# Shaping a minibinder against a ubiquitin-conjugating enzyme

## The starting design and how it sits

We begin with an 86-residue helical minibinder and its target, the eukaryotic ubiquitin-conjugating enzyme E2-17 kDa isoform X3.

The target: MSTPARRRLMRDFKRLQEDPPTGVSGAPTDNNIMIWNAVIFGPHDTPFEDGTFKLTIEFTEEYPNKPPTVRFVSKMFHPNVYADGGICLDILQNRWSPTYDVSAILTSIQHLIYRSSITSLIIIIP

The starting design: MSERKRRLEEIARRLRRILRLFKAGDSAEARRRLAELIDEILENVDETSKNLVRRWGKDPLKMSDAEFENHLEMIYLLVSELADQA

The two are predicted to dock like this:
Amino acid sequence: MSTPARRRLMRDFKRLQEDPPTGVSGAPTDNNIMIWNAVIFGPHDTPFEDGTFKLTIEFTEEYPNKPPTVRFVSKMFHPNVYADGGICLDILQNRWSPTYDVSAILTSIQHLIYRSSITSLIIIIP
Amino acid sequence: MSERKRRLEEIARRLRRILRLFKAGDSAEARRRLAELIDEILENVDETSKNLVRRWGKDPLKMSDAEFENHLEMIYLLVSELADQA
Repeated sequence: MSTPARRRLMRDFKRLQEDPPTGVSGAPTDNNIMIWNAVIFGPHDTPFEDGTFKLTIEFTEEYPNKPPTVRFVSKMFHPNVYADGGICLDILQNRWSPTYDVSAILTSIQHLIYRSSITSLIIIIP
Repeated sequence: MSERKRRLEEIARRLRRILRLFKAGDSAEARRRLAELIDEILENVDETSKNLVRRWGKDPLKMSDAEFENHLEMIYLLVSELADQA
């Protein structure tokens, strides 16, 4: 019932509510604190600025010692997002640290999207 | 042990008893006890936690069984974490 992972996730959720990062939101599903829905809003001044990018985050009882599985639900055409919605991001794989919380996960994904959009815009502008 | 920690731990024990009542089939009693406990929880937690408790504790008598169990567990996790930090 009350496990270390579940307690950590409640702490992460409370922190996210207290100090929400700009342009992201996330919350546990009503049925399971181990499964979250999250949203990243498109960065300002990019082709994605009007976009709402929905994700699911699935945790295990090994959280925070192991990263969660994160997938985009929204369709994305992005070099770091696989066809199944999986995300190519090192902190979700071999560079994970138990000190990262849900806020850090969401802001890292946001920055990944934002940097790729800026890089694409720079390459396009002659 | 601080007075705040002691109060929060007592609230957590009462929430666990409510969950046990619910799982034993006493849904109406569990719902009534949660409804009666909400105000006491609100008096002992910070403002962010109050907002969460109000959301999860809204109208326990009107919730489906699945909603009630999930919301009760969320409130229990929150109070337990606050007690650990106190």

The binder lays helices 3 and 4 against a helix near the target's N-terminus and a neighbouring loop. Its Leu52, Trp56, Met74, Leu77 and Leu78 cover a hydrophobic patch formed by the target's Met10, Phe13 and Ile33. Around this, its Asp46, Glu81 and Asp84 form salt bridges with the target's Lys14, Arg11 and Arg7 respectively. At the loop, its Asn70 hydrogen-bonds to the backbone of target Asp30.

Every structure here, and every verdict on binding, is computed rather than measured. Each step mutates the best binder so far, the incumbent, and is compared with it.

## Around the target's Phe13, Asn31 and Met1

Our first step, L52M/A66V, gives a better predicted binder and becomes the incumbent. On helix 3, Leu52 rested against the target's Phe13; the longer, flexible methionine keeps that contact and also reaches target Lys14. On helix 4, Val66 grazes target Asn31, where alanine had no steady contact, and the binder's Asn70 gains a hydrogen bond to that same residue. This step alone cannot apportion the credit.

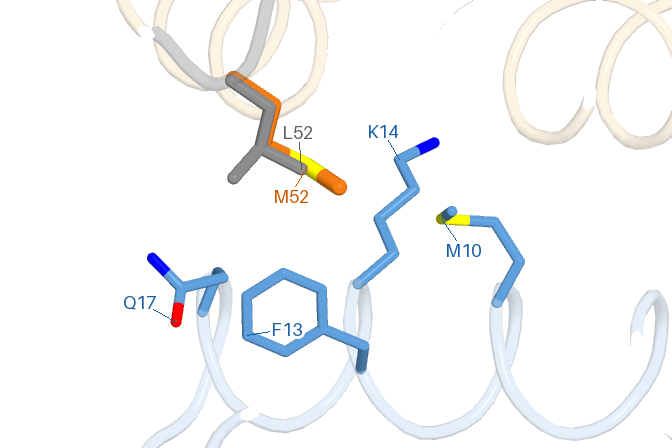
L52M beside the target's Met10, Phe13, Lys14 and Gln17, with the old side chain gray, the new one orange and target residues blue. In every panel, a dashed line is a polar contact in that particular model; the text follows the consensus of the predictions, so the two can differ.

Next is E73L, and this is a much poorer predicted binder, with no reliable placement on the target. Glu73, on helix 4, only brushes the target's Met1, so its contacts do not explain the loss. Its negative charge may suit this arginine-rich end of the target.

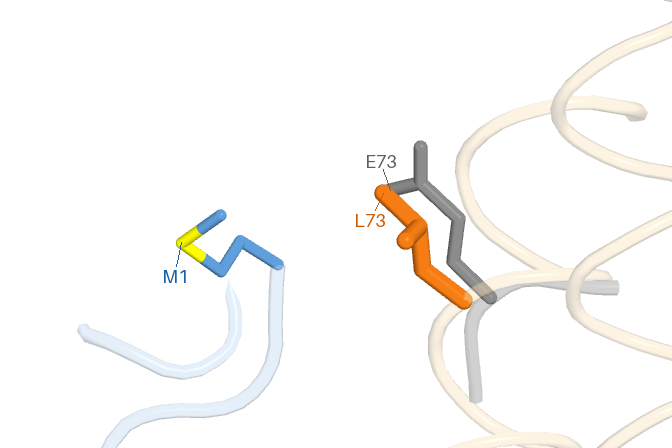
E73L near the target's Met1.

V66A restores the original alanine and is a comparable predicted binder. The light touch on target Asn31 disappears at no evident cost, which suggests that Met52 supplied the earlier gain. The incumbent keeps Val66.

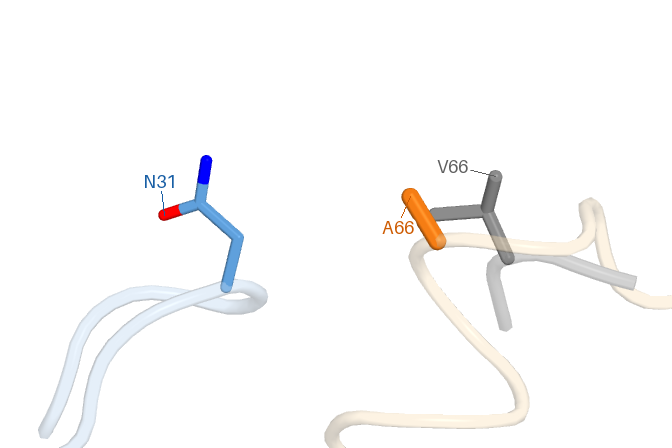
V66A near the target's Asn31.

With M52Y/N70M we get a far poorer predicted binder, for which no convincing pose emerges. Tyrosine puts a rigid ring where methionine fitted against the target's Phe13 and Lys14. At position 70, methionine cannot reproduce the asparagine's hydrogen bonds to target Asn31 and the Asp30 backbone. Either mutation could be responsible.

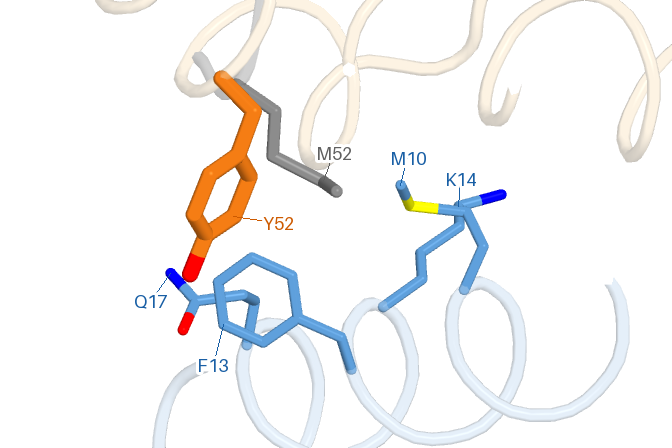
M52Y laid onto the earlier pose, with the target's Met10, Phe13, Lys14 and Gln17.

## Along the target's N-terminal helix

L82R is a much poorer predicted binder and finds no dependable pose. Leu82, near the end of helix 4, lies against the target's Lys14, whose hydrocarbon stem offers a nonpolar surface. Arginine would bring a positive charge next to the lysine's own, a plausible source of trouble.

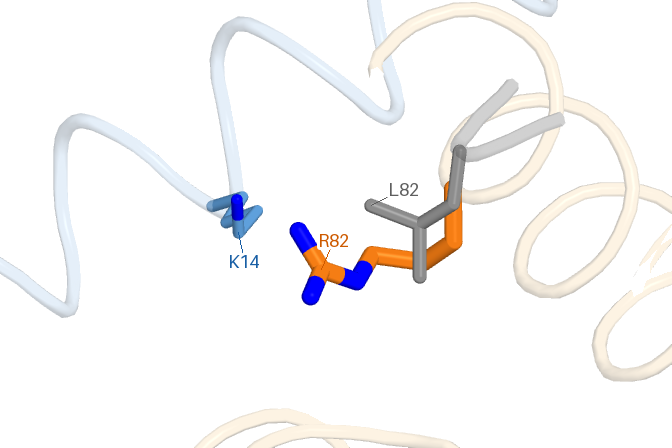
L82R beside the target's Lys14.

At the same position, L82Y also yields a far poorer predicted binder whose placement is uncertain. Tyrosine is neutral, so repulsion cannot account for both results. A shared explanation is that the space by target Lys14 suits leucine better than a larger side chain with a polar tip.

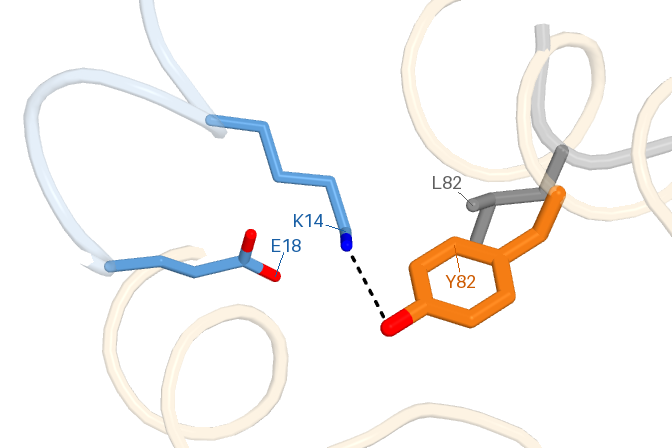
L82Y with the target's Lys14 and Glu18.

M74A/L78G produces a much poorer predicted binder, without a trustworthy pose. In the incumbent, Met74 contacts the target's Ile33 and Leu78 its Met10. Trimming both probably hollows out the hydrophobic centre, and glycine may also weaken helix 4. We cannot separate these effects.

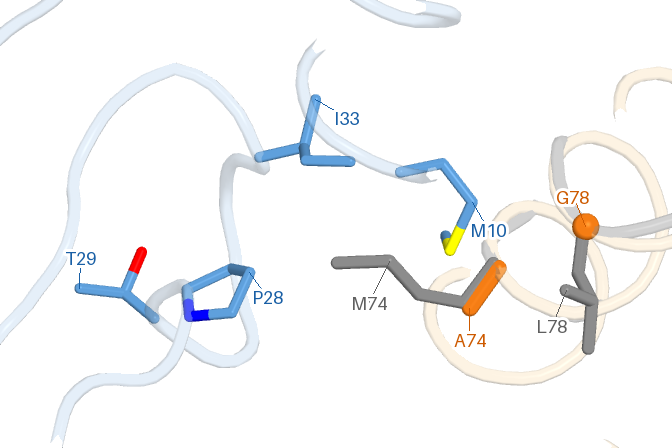
M74A/L78G laid onto the earlier pose, with the target's Met10, Pro28, Thr29 and Ile33.

T48K/E81F is about as good a predicted binder as the incumbent, which stays. Thr48, on helix 3, touched the target's Lys14, Gln17 and Glu18; lysine concentrates on Gln17 and hydrogen-bonds to its backbone. Phe81 gives up the glutamate's salt bridges to target Arg7 and Arg11, and lies against Arg11 and Lys14 instead.

Elsewhere, the binder's Glu73 pairs with target Arg6 and its Ser49 bonds to target Lys14, while its Leu82 and Asp84 lose their contacts. Gains and losses may simply balance.

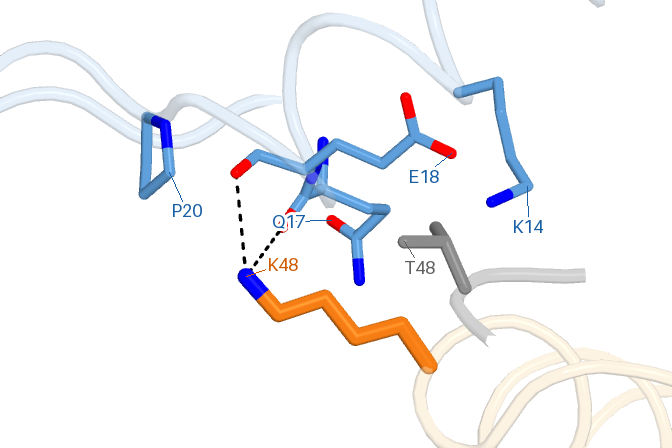
T48K with the target's Lys14, Gln17, Glu18 and Pro20.

For R55L/L77Y, the outcome is a far poorer predicted binder that cannot be placed with confidence. Arg55, on helix 3, had no steady partner. Leu77, however, nestles among the target's Ser2, Arg6, Arg7, Met10 and Ile33, where a tyrosine may not fit. Suspicion falls on position 77, though the pair cannot prove it.

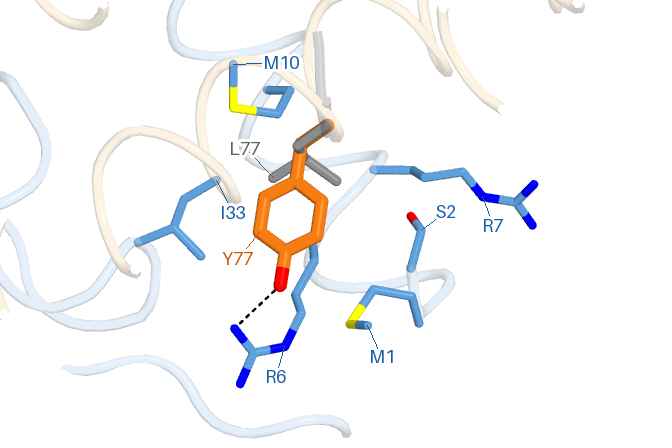
L77Y among the target's Met1, Ser2, Arg6, Arg7, Met10 and Ile33.

M52Q/Q85G is a poorer predicted binder. Gln52 still meets the target's Phe13 but loses Lys14, and Gly85 drops a faint contact with target Arg11. New polar contacts, including a salt bridge from binder Arg55 to target Asp30, do not compensate. A polar amide may suit Phe13 less well than methionine does, although the glycine could contribute too.

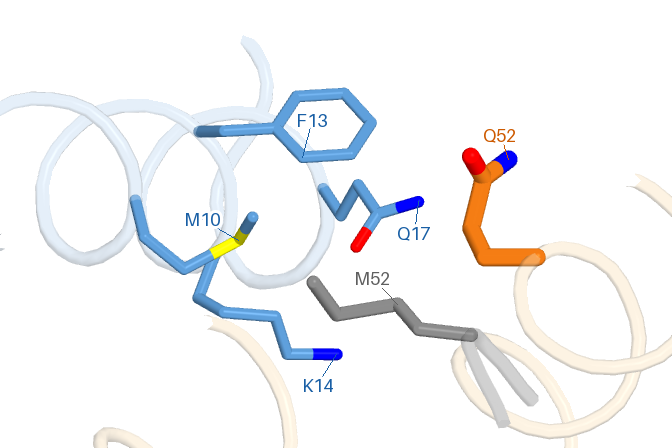
M52Q with the target's Met10, Phe13, Lys14 and Gln17.

Now L77F, on its own: a much poorer predicted binder, with no settled pose. Phenylalanine is hydrophobic like leucine and lacks tyrosine's hydroxyl. The likely problem with both rings is therefore their shape, in the close quarters between the target's Arg6, Arg7 and Met10.

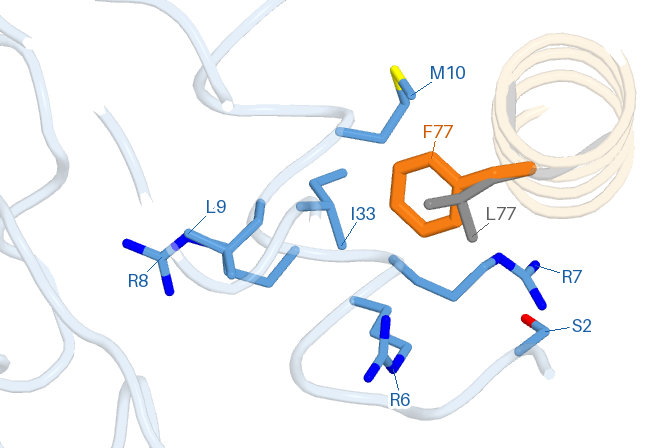
L77F laid onto the earlier pose, with the target's Ser2, Arg6, Arg7, Met10 and Ile33.

## The loop around the target's Asp30

E67M makes a far better predicted binder and takes over as the incumbent. Glu67, on helix 4, had no steady contact, whereas methionine settles against the target's Asp30. The mutation plausibly removes a negative charge from near that aspartate while adding a surface to pack against.

Its neighbours engage the loop differently too. The binder's Val66 now rests on target Asn31, and its Asn70 trades the hydrogen bond to Asn31 for one to the Thr29 backbone and a contact with Asn32. The gain comes even though binder Leu77 loses target Ile33 and binder Asp84 loses target Arg7.

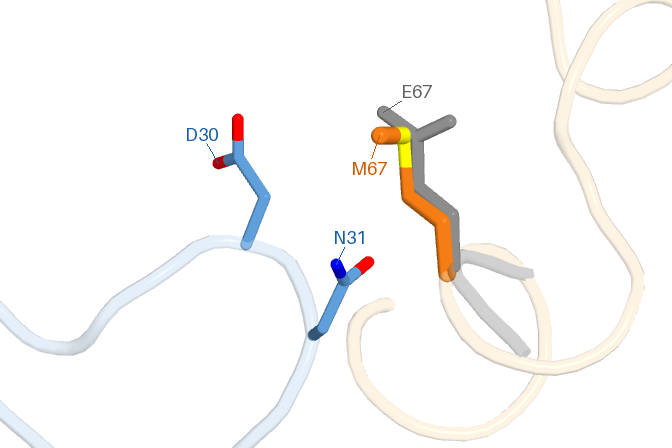
E67M with the target's Asp30 and Asn31, the old binder laid onto the new pose.

N70H is a much poorer predicted binder. In the incumbent, Asn70 hydrogen-bonds to the backbone of the target's Thr29, Asp30 and Ile33; histidine retains only the Asp30 bond. The binder's Val66 and Met67 also lose their packing on the loop, and its His71 loses a bond to the Asp30 side chain. A small amide, able both to donate and to accept hydrogen bonds, seems to fit here as a ring cannot.

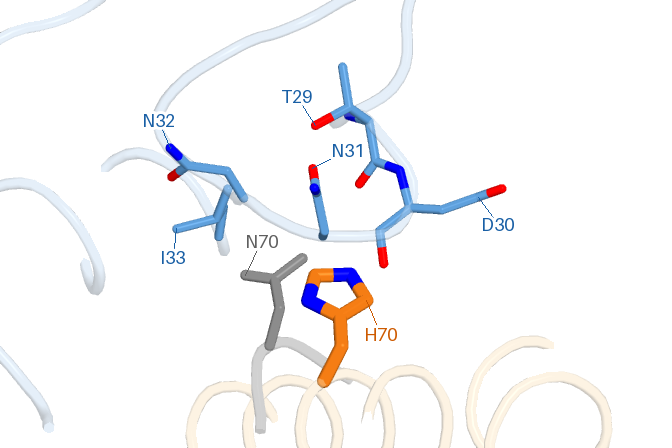
N70H with the target's loop from Thr29 to Ile33.

## The polar rim

E73L/E81V gives a far poorer predicted binder, lacking a credible pose. In this incumbent, Glu73 touches the target's Met1 and pairs with Arg6, while Glu81 pairs with target Arg11. Neither replacement can form a salt bridge. Since E73L was already damaging alone, we learn little about the valine.

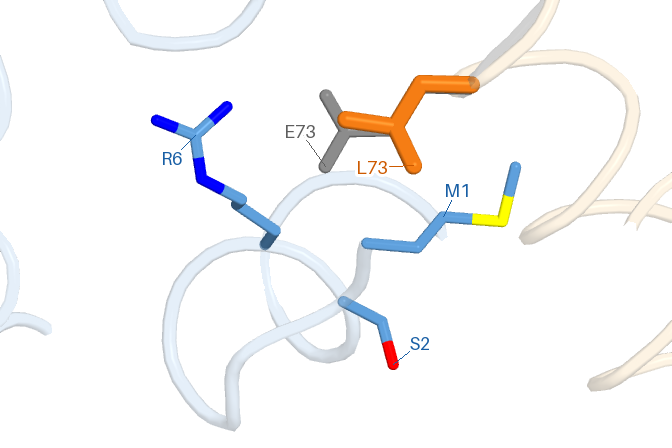
E73L laid onto the earlier pose, with the target's Met1, Ser2 and Arg6.

D84E/Q85E, at the binder's C-terminus, is neither a better nor a poorer predicted binder, and is not kept. Position 84 has no steady contact before or after. Glu85 forms a salt bridge with the target's Lys14 that glutamine lacked, but the binder's Asp46 loses its own. The lysine seems merely to change partners.

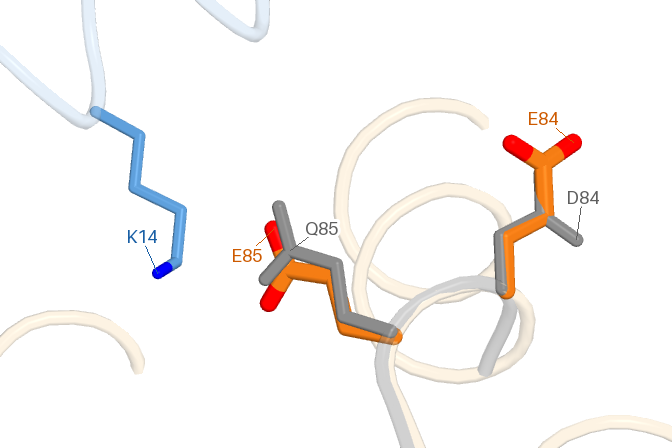
D84E/Q85E near the target's Lys14.

T48I is an essentially equivalent predicted binder, so the incumbent stands. Isoleucine touches the target's Gln17 and Glu18 just as threonine did. Extra hydrophobic bulk apparently offers little against this polar edge.

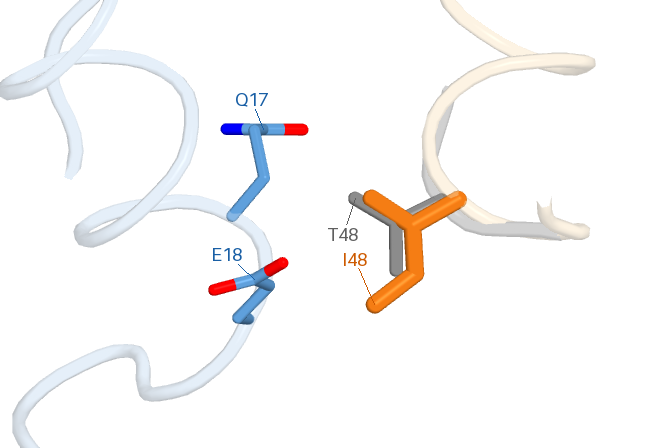
T48I with the target's Gln17 and Glu18.

The pair T48I/H71Q is a much poorer predicted binder. Ile48 now touches only the target's Glu18, but T48I alone was harmless, which points to H71Q. His71 lay against target Asp30 and hydrogen-bonded to both its backbone and side chain; glutamine makes no steady contact. Binder Asn70 also loses its bonds to the target's Thr29 and Asp30 backbone, suggesting that these helix 4 neighbours hold the loop together.

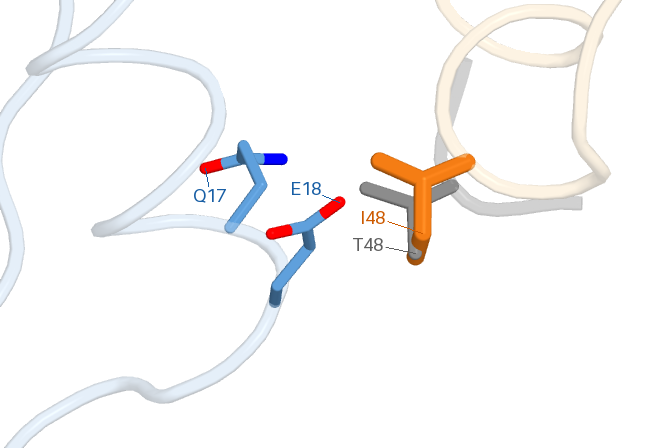
T48I, from the T48I/H71Q pair, with the target's Gln17 and Glu18.

R55E/E81S comes out as a far poorer predicted binder. Arg55 lightly touched the target's Asp30; glutamate loses that contact and may be repelled. Ser81 sits against target Arg7 and Met10, giving up the packing and salt bridge with Arg11. The binder's Val66, Met67 and Asn70 all lose loop contacts as well. Because the design with Phe81 managed without that salt bridge, its loss alone is a doubtful explanation.

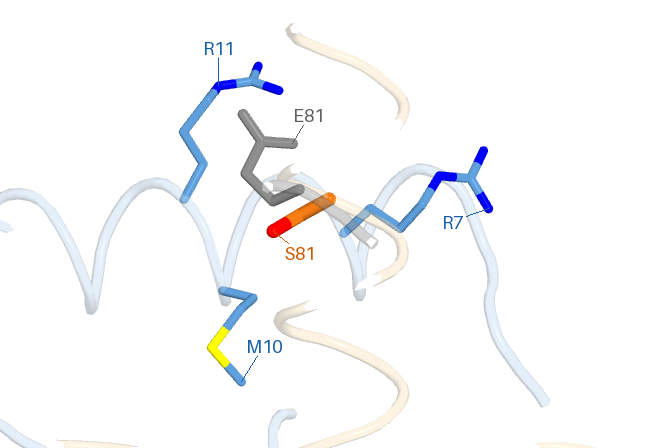
E81S with the target's Arg7, Met10 and Arg11.

## What the target wants from a binder

The best design overall carries L52M/A66V/E67M. It is a far better predicted binder than the start, and its interface is modelled with confidence.

Its sequence: MSERKRRLEEIARRLRRILRLFKAGDSAEARRRLAELIDEILENVDETSKNMVRRWGKDPLKMSDVMFENHLEMIYLLVSELADQA

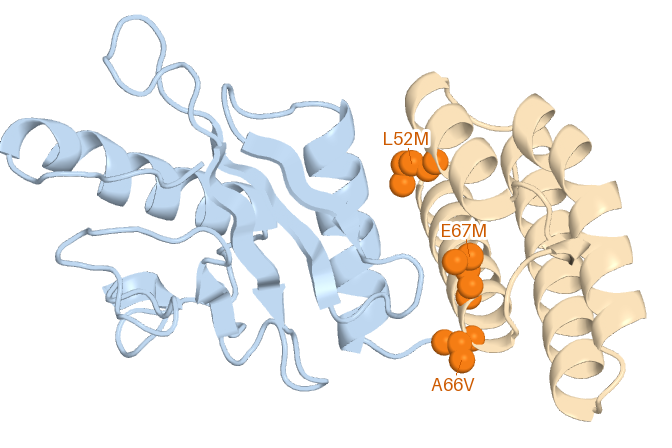
The final complex, with the target pale blue, the binder pale orange and the side chains that differ from the start as orange spheres.

The predictions favor closely fitted hydrophobic side chains along the target's helix. The binder's Met52 and Trp56 cover target Phe13, and its Met74, Leu77 and Leu78 gather on target Met10, though Trp56 is never varied. Keep leucine at 77 and 82, avoiding aromatic rings at either and arginine at 82. Avoid shrinking 74 and 78 together.

At the target's Asp30 loop, the predictions favor methionine over glutamate at binder position 67, asparagine at 70 to bond with the backbone, and histidine at 71 to engage the aspartate. Even polar substitutes at 70 and 71 fare badly.

On the rim, they favor keeping the binder's Glu73 near target Arg6. Glu81 is a sound partner for target Arg11, although phenylalanine is tolerated alongside Lys48. Binder positions 48, 84 and 85 appear more forgiving, but the extra charge or bulk tried there brings no predicted gain.